The target is a type II toxin-antitoxin system RelE/ParE family toxin from Acidobacteriota.

Target sequence: MSKPVIPRVLAEDDLDRARDHYLATAGTDVAVDFLHDFEKAVTLISRFPETGSPKYGYEPSLAGIRFWPLKKFPFLIFYIETEHQIDVWRVMHSNMDITAGLHDPDSLP

Starting nanobody, numbered sequentially along the chain: EVQLVESGGGVVQPGGSLRLSCVASRIGSVIFRMAWYRQTPGNQRDWLATIRGNGRTKYADSVKGRFTVSRDNAKNTVYLQMNSLRPEDTALYYCRDLIRLYWGQGTLVTVSS

In silico complex, binder last:
Amino acid sequence: MSKPVIPRVLAEDDLDRARDHYLATAGTDVAVDFLHDFEKAVTLISRFPETGSPKYGYEPSLAGIRFWPLKKFPFLIFYIETEHQIDVWRVMHSNMDITAGLHDPDSLP
Amino acid sequence: EVQLVESGGGVVQPGGSLRLSCVASRIGSVIFRMAWYRQTPGNQRDWLATIRGNGRTKYADSVKGRFTVSRDNAKNTVYLQMNSLRPEDTALYYCRDLIRLYWGQGTLVTVSS
């Protein structure tokens, strides 16, 4: 059926930072809403992984990467579909320098 | 509306073993970072172990070598295998979703001769 979606280490850290930002600036309800928006997007990615934009997949080291924008919040989910799972590499604010931030989350920083 | 439900607690003799389970009430496709904690009366909840979405684990020194956290992503379940139990391990055990910051209701483990 649909593949499991696994946030990798940097994506988990991205989620922590975004959630904590909204907790501090807008309160618990907004932070929860951000996470719900993320979950809804991931559900769609799990069912239709080929629908995300391949815009940044032009480099060999990023081959296969796609992104999916959140509906309510200005964040992009960067992911790669593998044979058995979908790996979320990053969850980045749309205003960030995307190409500077994309790299294999398991590679040495 | 996500609920975390712990189970598997009970009474066990010193040196015994128990396996705790934590099941999310709603099955989703996201594999969130999860943790186990425990609490004795009058004290703060103590962190025991964390498991990331990718399966990496980390343990508190007090339980390293005796406790093992694992997960079954198909069942949306996280486990805590507790071996070589001691009376000091008697506590209410909680799981926690570390991304969404939800707590379970807890399951009681009593280690007593």
């Amino acid at each position: 059926m649909s593949k499991p979606v696994i946030p990798r280490v940097l994506a988990e850290d991205d989620l922590d930072r975004a959630r904590d930002h909204y907790l501090a600036t807008a309160g618990t309800d907004v932070a929860v809403d951000f996470l719900h928006d993320f979950e809804k997007a991931v559900t769609l990615i799990s069912r239709f992984p080929e629908t995300g934009s391949p815009k940044y997949g032009y480099e060999p080291s990023l081959a296969g990467i796609r992104f999916w924008p959140l509906k309510k919040f200005p964040f992009l989910i960067f992911y790669i579909e593998t044979e058995h799972q979908i790996d979320v590499w990053r969850v980045m604010h749309s205003n960030m320098d995307i190409t500077a931030g994309l790299h294999d989350p398991d590679s040495l920083p | 509306e996500v609920q975390l439900v712990e189970s598997g607690g009970g009474v066990v003799q010193p040196g015994g073993s128990l396996r705790l389970s934590c099941v999310a009430s709603r099955i989703g496709s996201v594999i969130f970072r999860m943790a186990w904690y425990r609490q004795t009366p009058g004290n703060q909840r103590d962190w025991l172990a964390t498991i990331r979405g990718n399966g990496r684990t980390k343990y508190a020194d007090s339980v390293k070598g005796r406790f093992t956290v694992s997960r079954d992503n198909a069942k949306n379940t996280v486990y805590l295998q507790m071996n070589s139990l001691r009376p000091e391990d008697t506590a209410l055990y909680y799981c926690r979703d570390l991304i969404r910051l939800y707590w379970g209701q807890g399951t009681l483990v009593t280690v007593s001769s």

All structures and binding changes described here are computational predictions, not measurements.

## Variant 1: Ser29Pro and Ile99Leu

Together, Ser29Pro in CDR1 and Ile99Leu in CDR3 are predicted to favor binding. Pro29 keeps serine's backbone hydrogen bond to target Val5 and adds packing against Val5, Val42, Thr43 and Ser46. Leu99 trades target Glu12 for Leu35 while retaining Leu15 and Arg19. Added nonpolar contact may explain the gain, but neither replacement can be credited alone. Both are carried forward.

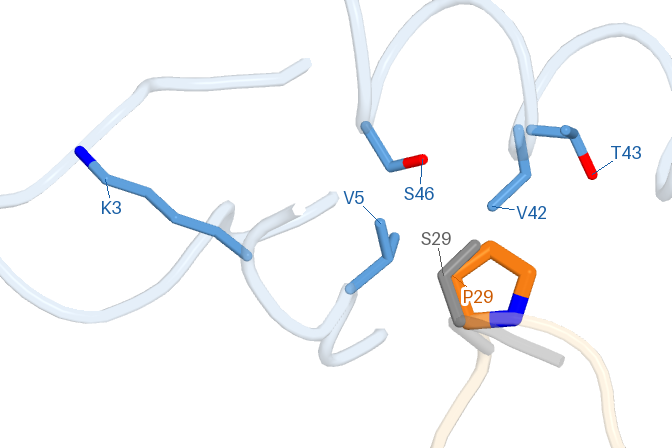
Ser29Pro, with the old side chain in gray, the new one in orange, and target Lys3, Val5, Val42, Thr43 and Ser46 in blue. Dashes in these pictures mark polar contacts in a single prediction; a bond that most other predictions lack is treated as absent in the text.

## Variant 2: Leu98His

Leu98His in CDR3 is modelled as probably a far worse binder than the best design so far. Either residue hydrogen-bonds to target Arg19 through its backbone, so the local contacts do not explain the drop. The cause may be indirect, as binder Phe32 changes partners and Gly53 loses its hydrogen bond to target Glu12. Leu98 stays.

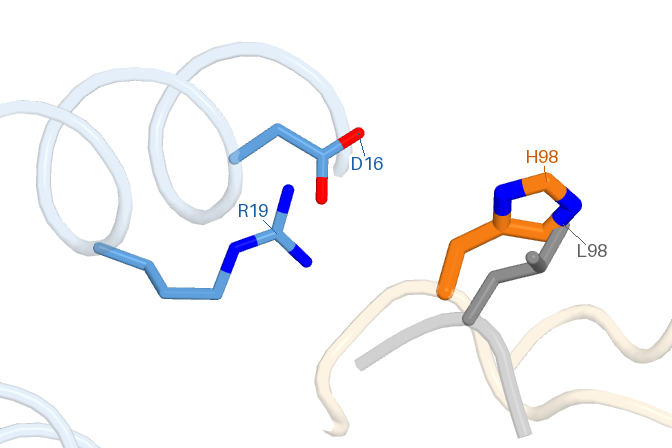
Leu98His with target Asp16 and Arg19.

## Variant 3: Val30Phe

The verdict on Val30Phe in CDR1 is improved predicted binding. Valine touches target Pro7, Phe38 and Val42, and phenylalanine extends this to Val5 and Leu15. The larger side chain probably fills this hydrophobic patch between strand and helices more fully. Phe30 is carried forward.

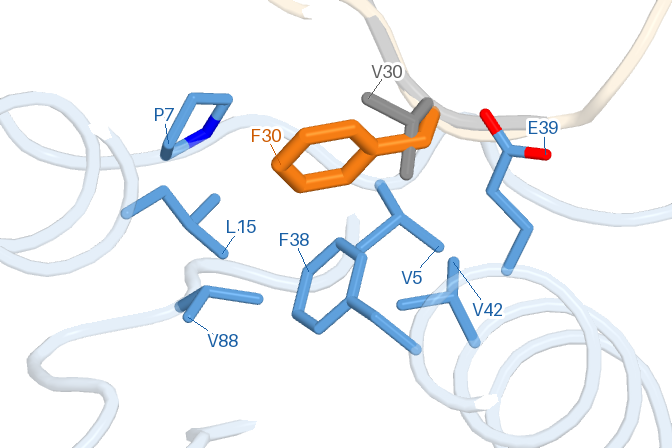
Val30Phe with target Val5, Pro7, Leu15, Phe38, Glu39, Val42 and Val88.

## Variant 4: Phe30Tyr

The takeaway for Phe30Tyr is that computed binding holds steady. Tyrosine keeps target Pro7, Phe38 and Val42 but gives up Val5 and Leu15. New packing nearby, including binder Ile31 against target Pro4, may compensate. Phe30 is retained.

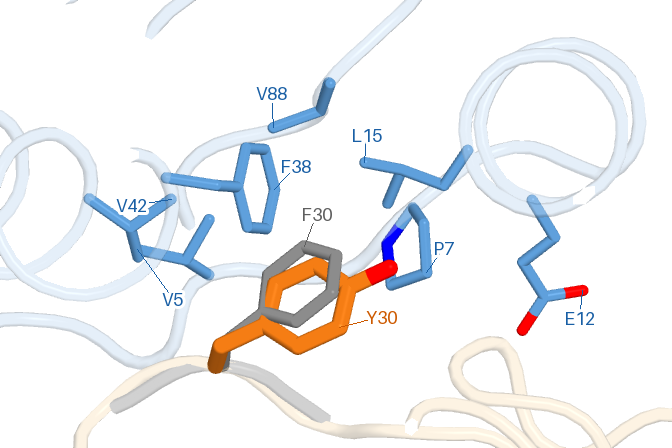
Phe30Tyr with target Val5, Pro7, Glu12, Leu15, Phe38, Val42 and Val88.

## Variant 5: Arg100Tyr

Here Arg100Tyr in CDR3 raises predicted binding. Arginine forms a salt bridge with target Glu39, whereas tyrosine hydrogen-bonds to it and lies against Leu35, His36 and Glu39. The ring appears to cover more of this helix face while preserving a polar link. Tyr100 joins the best design so far.

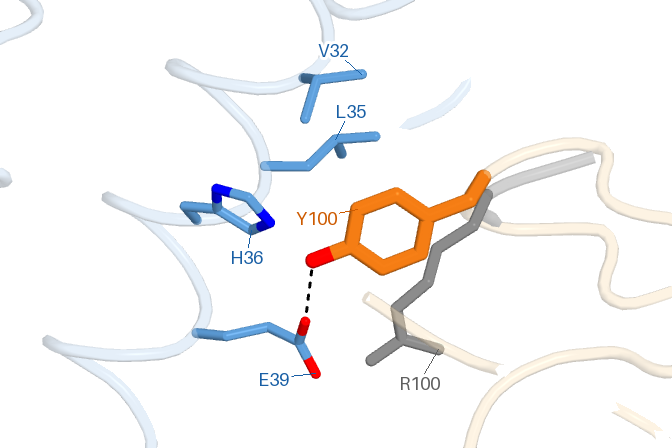
Arg100Tyr with target Val32, Leu35, His36 and Glu39.

## Variant 6: Phe30Ile

Phe30Ile has essentially no predicted effect on binding to the target. Isoleucine holds target Val5, Pro7 and Phe38 but not Leu15 or Val42, while binder Ile27 and Gly28 pick up contacts with target Glu39. An aromatic ring therefore seems optional here. Phe30 remains.

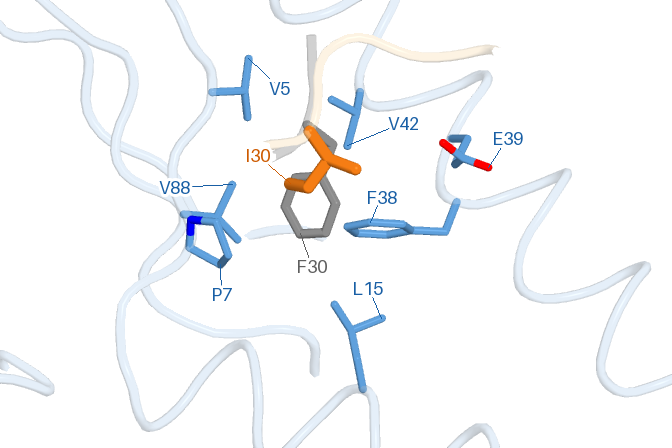
Phe30Ile with target Val5, Pro7, Leu15, Phe38, Glu39, Val42 and Val88.

## Variant 7: Gly53Lys

Gly53Lys in CDR2 is expected to give a much worse binder. Glycine's backbone hydrogen bond to target Glu12 gives way to a bond with the Val5 backbone and packing against Ile6. Binder Pro29 meanwhile loses its own bond to target Val5, suggesting that the long side chain disturbs CDR1 along the target strand. Gly53 is kept.

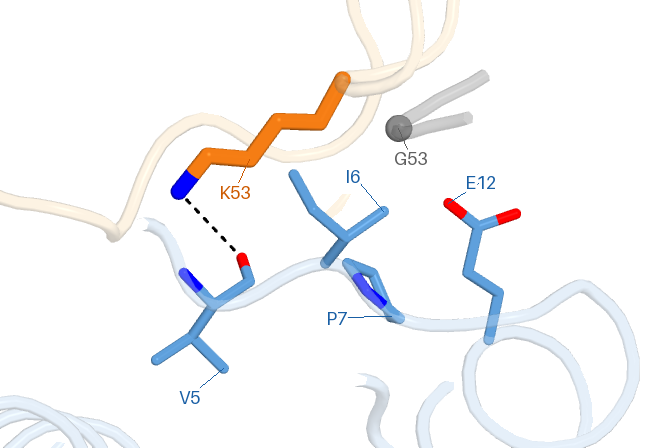
Gly53Lys with target Val5, Ile6, Pro7 and Glu12.

## Variant 8: Tyr100Asn

The verdict on Tyr100Asn is sharply reduced binding in the prediction. Tyrosine's contacts with target Leu35, His36 and Glu39 disappear, and asparagine makes no lasting ones. Although it can form hydrogen bonds, it is probably too short and polar to cover this surface. Tyr100 stays.

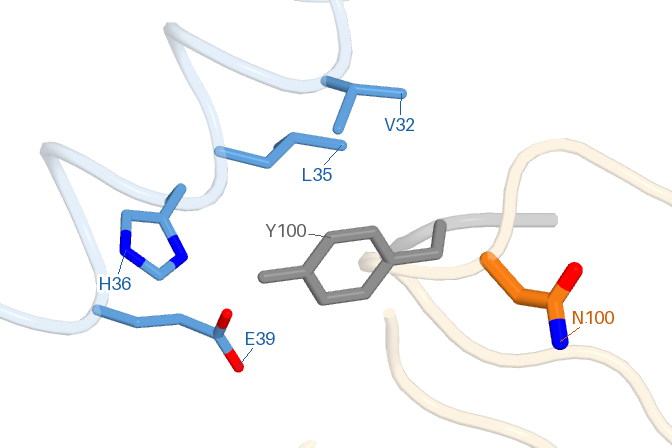
Tyr100Asn with target Val32, Leu35, His36 and Glu39.

## Variant 9: Ile31Val

The takeaway for Ile31Val in CDR1 is that modelled binding stays level. Both residues pair with the backbone of target Val5 and rest against Ile6, so isoleucine's extra carbon seems to contribute little. Ile31 is retained.

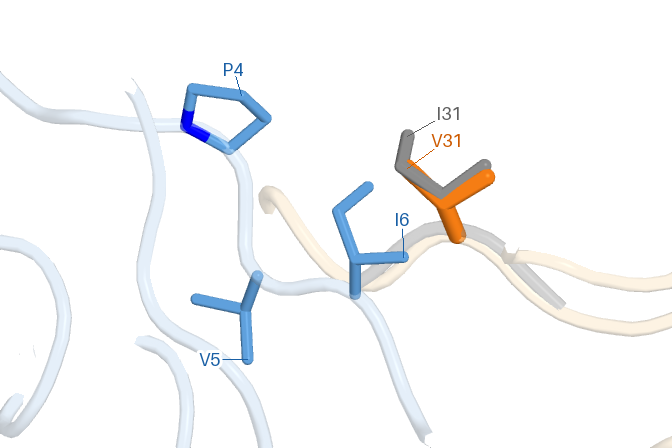
Ile31Val with target Pro4, Val5 and Ile6.

## Variant 10: Leu99Glu

Here Leu99Glu keeps predicted binding steady. Glutamate preserves the packing against target Leu15 and the backbone hydrogen bond to Arg19, but loses Leu35 and sits near the like-charged Asp16. The preserved contacts may matter more than the side chain's identity. Leu99 remains.

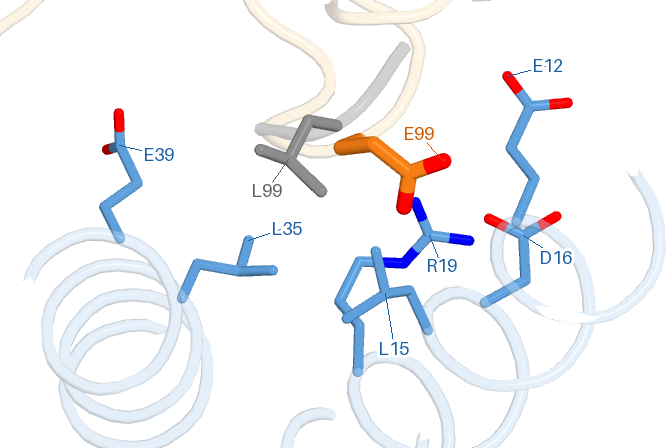
Leu99Glu with target Glu12, Leu15, Asp16, Arg19, Leu35 and Glu39.

## Variant 11: Tyr100Ala

Tyr100Ala is predicted to be strongly unfavorable for binding. Alanine keeps none of the contacts with target Leu35, His36 and Glu39, and binder Leu99 loses its hydrogen bond to target Arg19. Removing the ring may thus also unsettle the adjoining loop. The replacement is dropped.

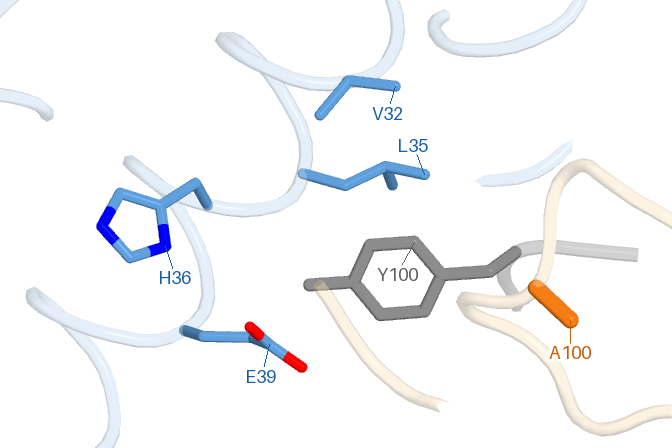
Tyr100Ala with target Val32, Leu35, His36 and Glu39.

## Variant 12: Tyr100Thr

Tyr100Thr is modelled as probably a worse binder. Threonine only grazes target Leu35 and loses His36 and Glu39. Its hydroxyl presumably sits too close to the backbone to stand in for tyrosine's. Tyr100 is kept.

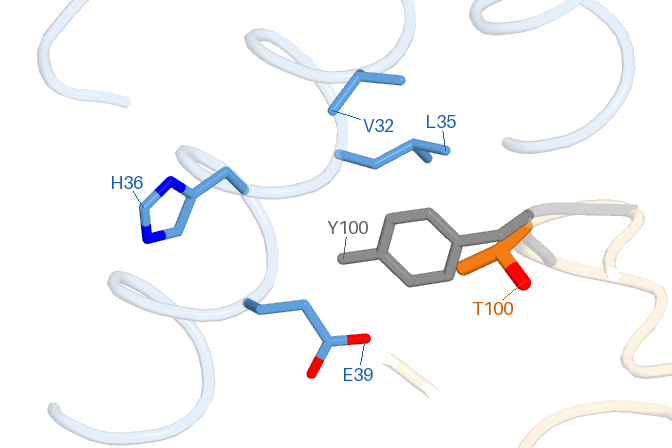
Tyr100Thr with target Val32, Leu35, His36 and Glu39.

## Variant 13: Tyr100Ile

The verdict on Tyr100Ile is reduced computed binding. Of tyrosine's contacts, only a marginal one with target Leu35 survives, so hydrophobicity without reach seems insufficient. That remnant may be why isoleucine and threonine cost less than alanine and asparagine. Tyr100 again stays.

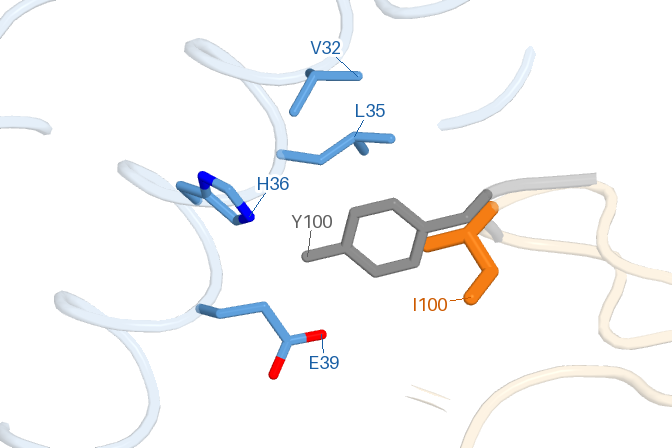
Tyr100Ile with target Val32, Leu35, His36 and Glu39.

## Variant 14: Arg33Phe

The takeaway for Arg33Phe in CDR1 is that predicted binding deteriorates greatly. Phenylalanine still lies against target Glu12 but cannot form arginine's salt bridge with Asp16. With no other contact changing, this acidic stretch of helix appears to need a positively charged partner. Arg33 is retained.

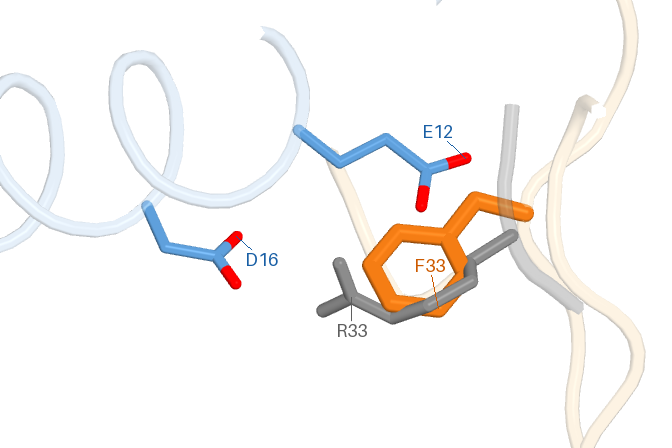
Arg33Phe with target Glu12 and Asp16.

## Variant 15: Tyr100Gly and Tyr102His

Here Tyr100Gly and Tyr102His, both in CDR3, together lower modelled binding steeply. Gly100 loses target Leu35, His36 and Glu39, and His102 loses a faint contact with target Val32. Earlier variants make position 100 the likelier cause, although the two effects are not separated. Neither replacement is kept.

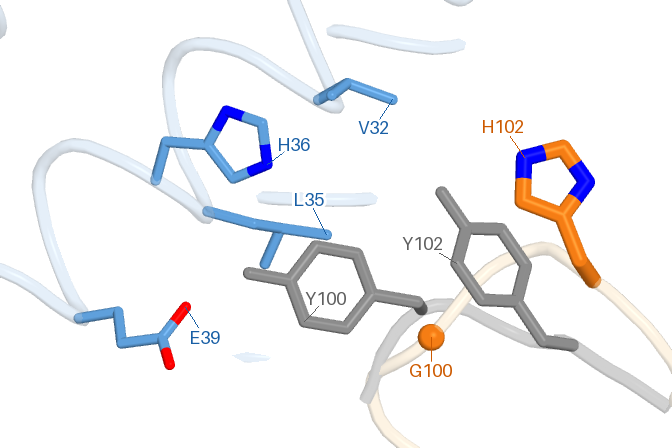
Tyr100Gly and Tyr102His with target Val32, Leu35, His36 and Glu39.

## Variant 16: Arg56Trp

Arg56Trp in CDR2 has no appreciable effect on predicted binding. Arginine just brushes target Val9, and tryptophan packs against it. This contact may be too peripheral for the larger ring to help. Arg56 remains.

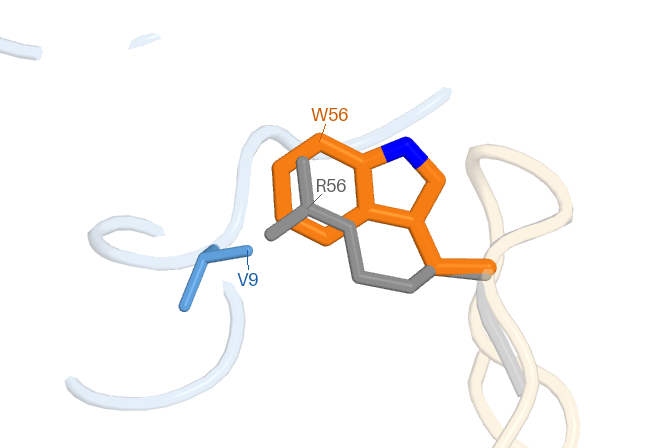
Arg56Trp with target Val9.

## Variant 17: Pro29Tyr

Pro29Tyr is expected to give a far worse binder. Tyrosine finds no stable contact, forfeiting proline's backbone bond to target Val5 and its packing against Val5, Val42, Thr43 and Ser46. Binder Phe30 also loses target Val5, Pro7 and Leu15, which suggests that the bulky ring displaces the loop. Pro29 stays.

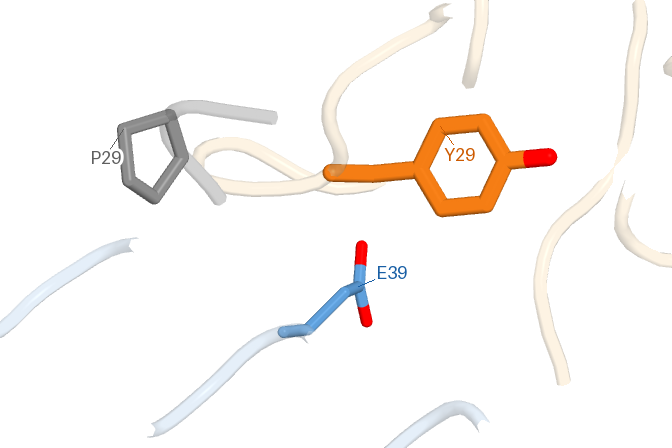
Pro29Tyr with target Glu39, the old binder superimposed on the new pose.

## Variant 18: Gly53Arg

The verdict on Gly53Arg is greatly reduced predicted binding. Arginine touches target Ile6, but the backbone hydrogen bond to Glu12 is lost, as is the bond between binder Pro29 and target Val5. The resemblance to Gly53Lys suggests that a long, positively charged side chain fits poorly here. Gly53 is kept.

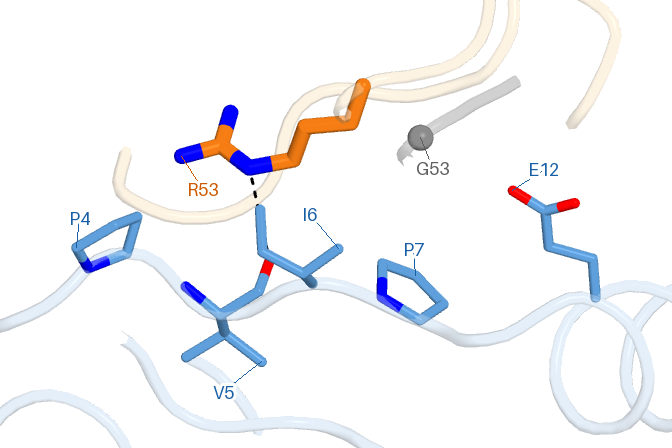
Gly53Arg with target Pro4, Val5, Ile6, Pro7 and Glu12.

## Variant 19: Arg52Lys

The takeaway for Arg52Lys in CDR2 is that computed binding holds steady. Lysine retains the salt bridge with target Glu12 without arginine's packing against Val9 and Glu12, so the charge may suffice. Binder Gly53 also loses its bond to target Glu12, implying that this bond alone does not explain the drops at positions 53 and 98. Arg52 is retained.

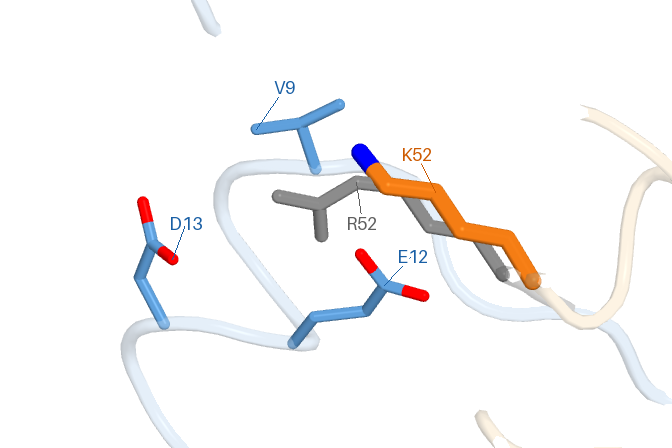
Arg52Lys with target Val9, Glu12 and Asp13.

## Final design and target preferences

The best design overall carries Ser29Pro, Val30Phe, Ile99Leu and Arg100Tyr. It is predicted to bind far better than the starting nanobody, and its interface is modelled with confidence.

Final sequence: EVQLVESGGGVVQPGGSLRLSCVASRIGPFIFRMAWYRQTPGNQRDWLATIRGNGRTKYADSVKGRFTVSRDNAKNTVYLQMNSLRPEDTALYYCRDLLYLYWGQGTLVTVSS

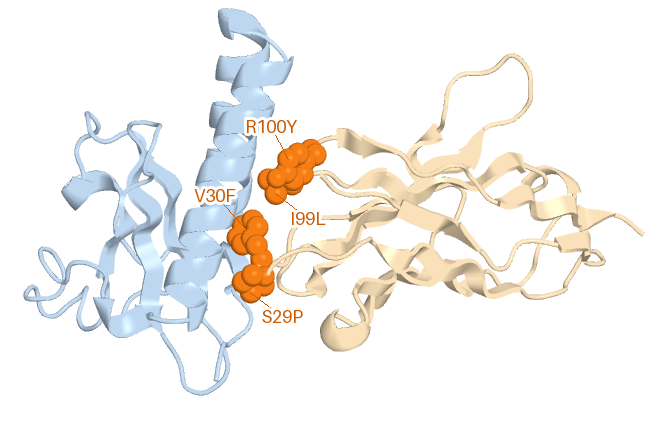
The final complex, with the target in pale blue, the binder in pale orange, and side chains that differ from the start as orange spheres.

The predictions favor a CDR1 that lies along the target strand, with binder positions 29 and 31 bonded to the backbone of target Val5. A compact proline suits position 29, and isoleucine or valine suits 31. Position 30 prefers a largely hydrophobic side chain bigger than valine against target Pro7 and Phe38, with phenylalanine, tyrosine and isoleucine faring alike.

On the target's helices, the predictions favor positive charges facing Asp16 and Glu12, supplied by binder Arg33 and by arginine or lysine at 52. Tyrosine is the best residue tried at binder position 100, where it spans target Leu35, His36 and Glu39. Binder positions 98 and 99 hold target Arg19 through their backbones, and binder Leu101 packs against it. Positions 56 and 99 of the binder show some tolerance for change.

The binder replacements that the predictions most disfavor are a bulky ring at 29, loss of the charge at 33, a long basic residue in place of Gly53, histidine at 98, and side chains at 100 too short to reach the target helix.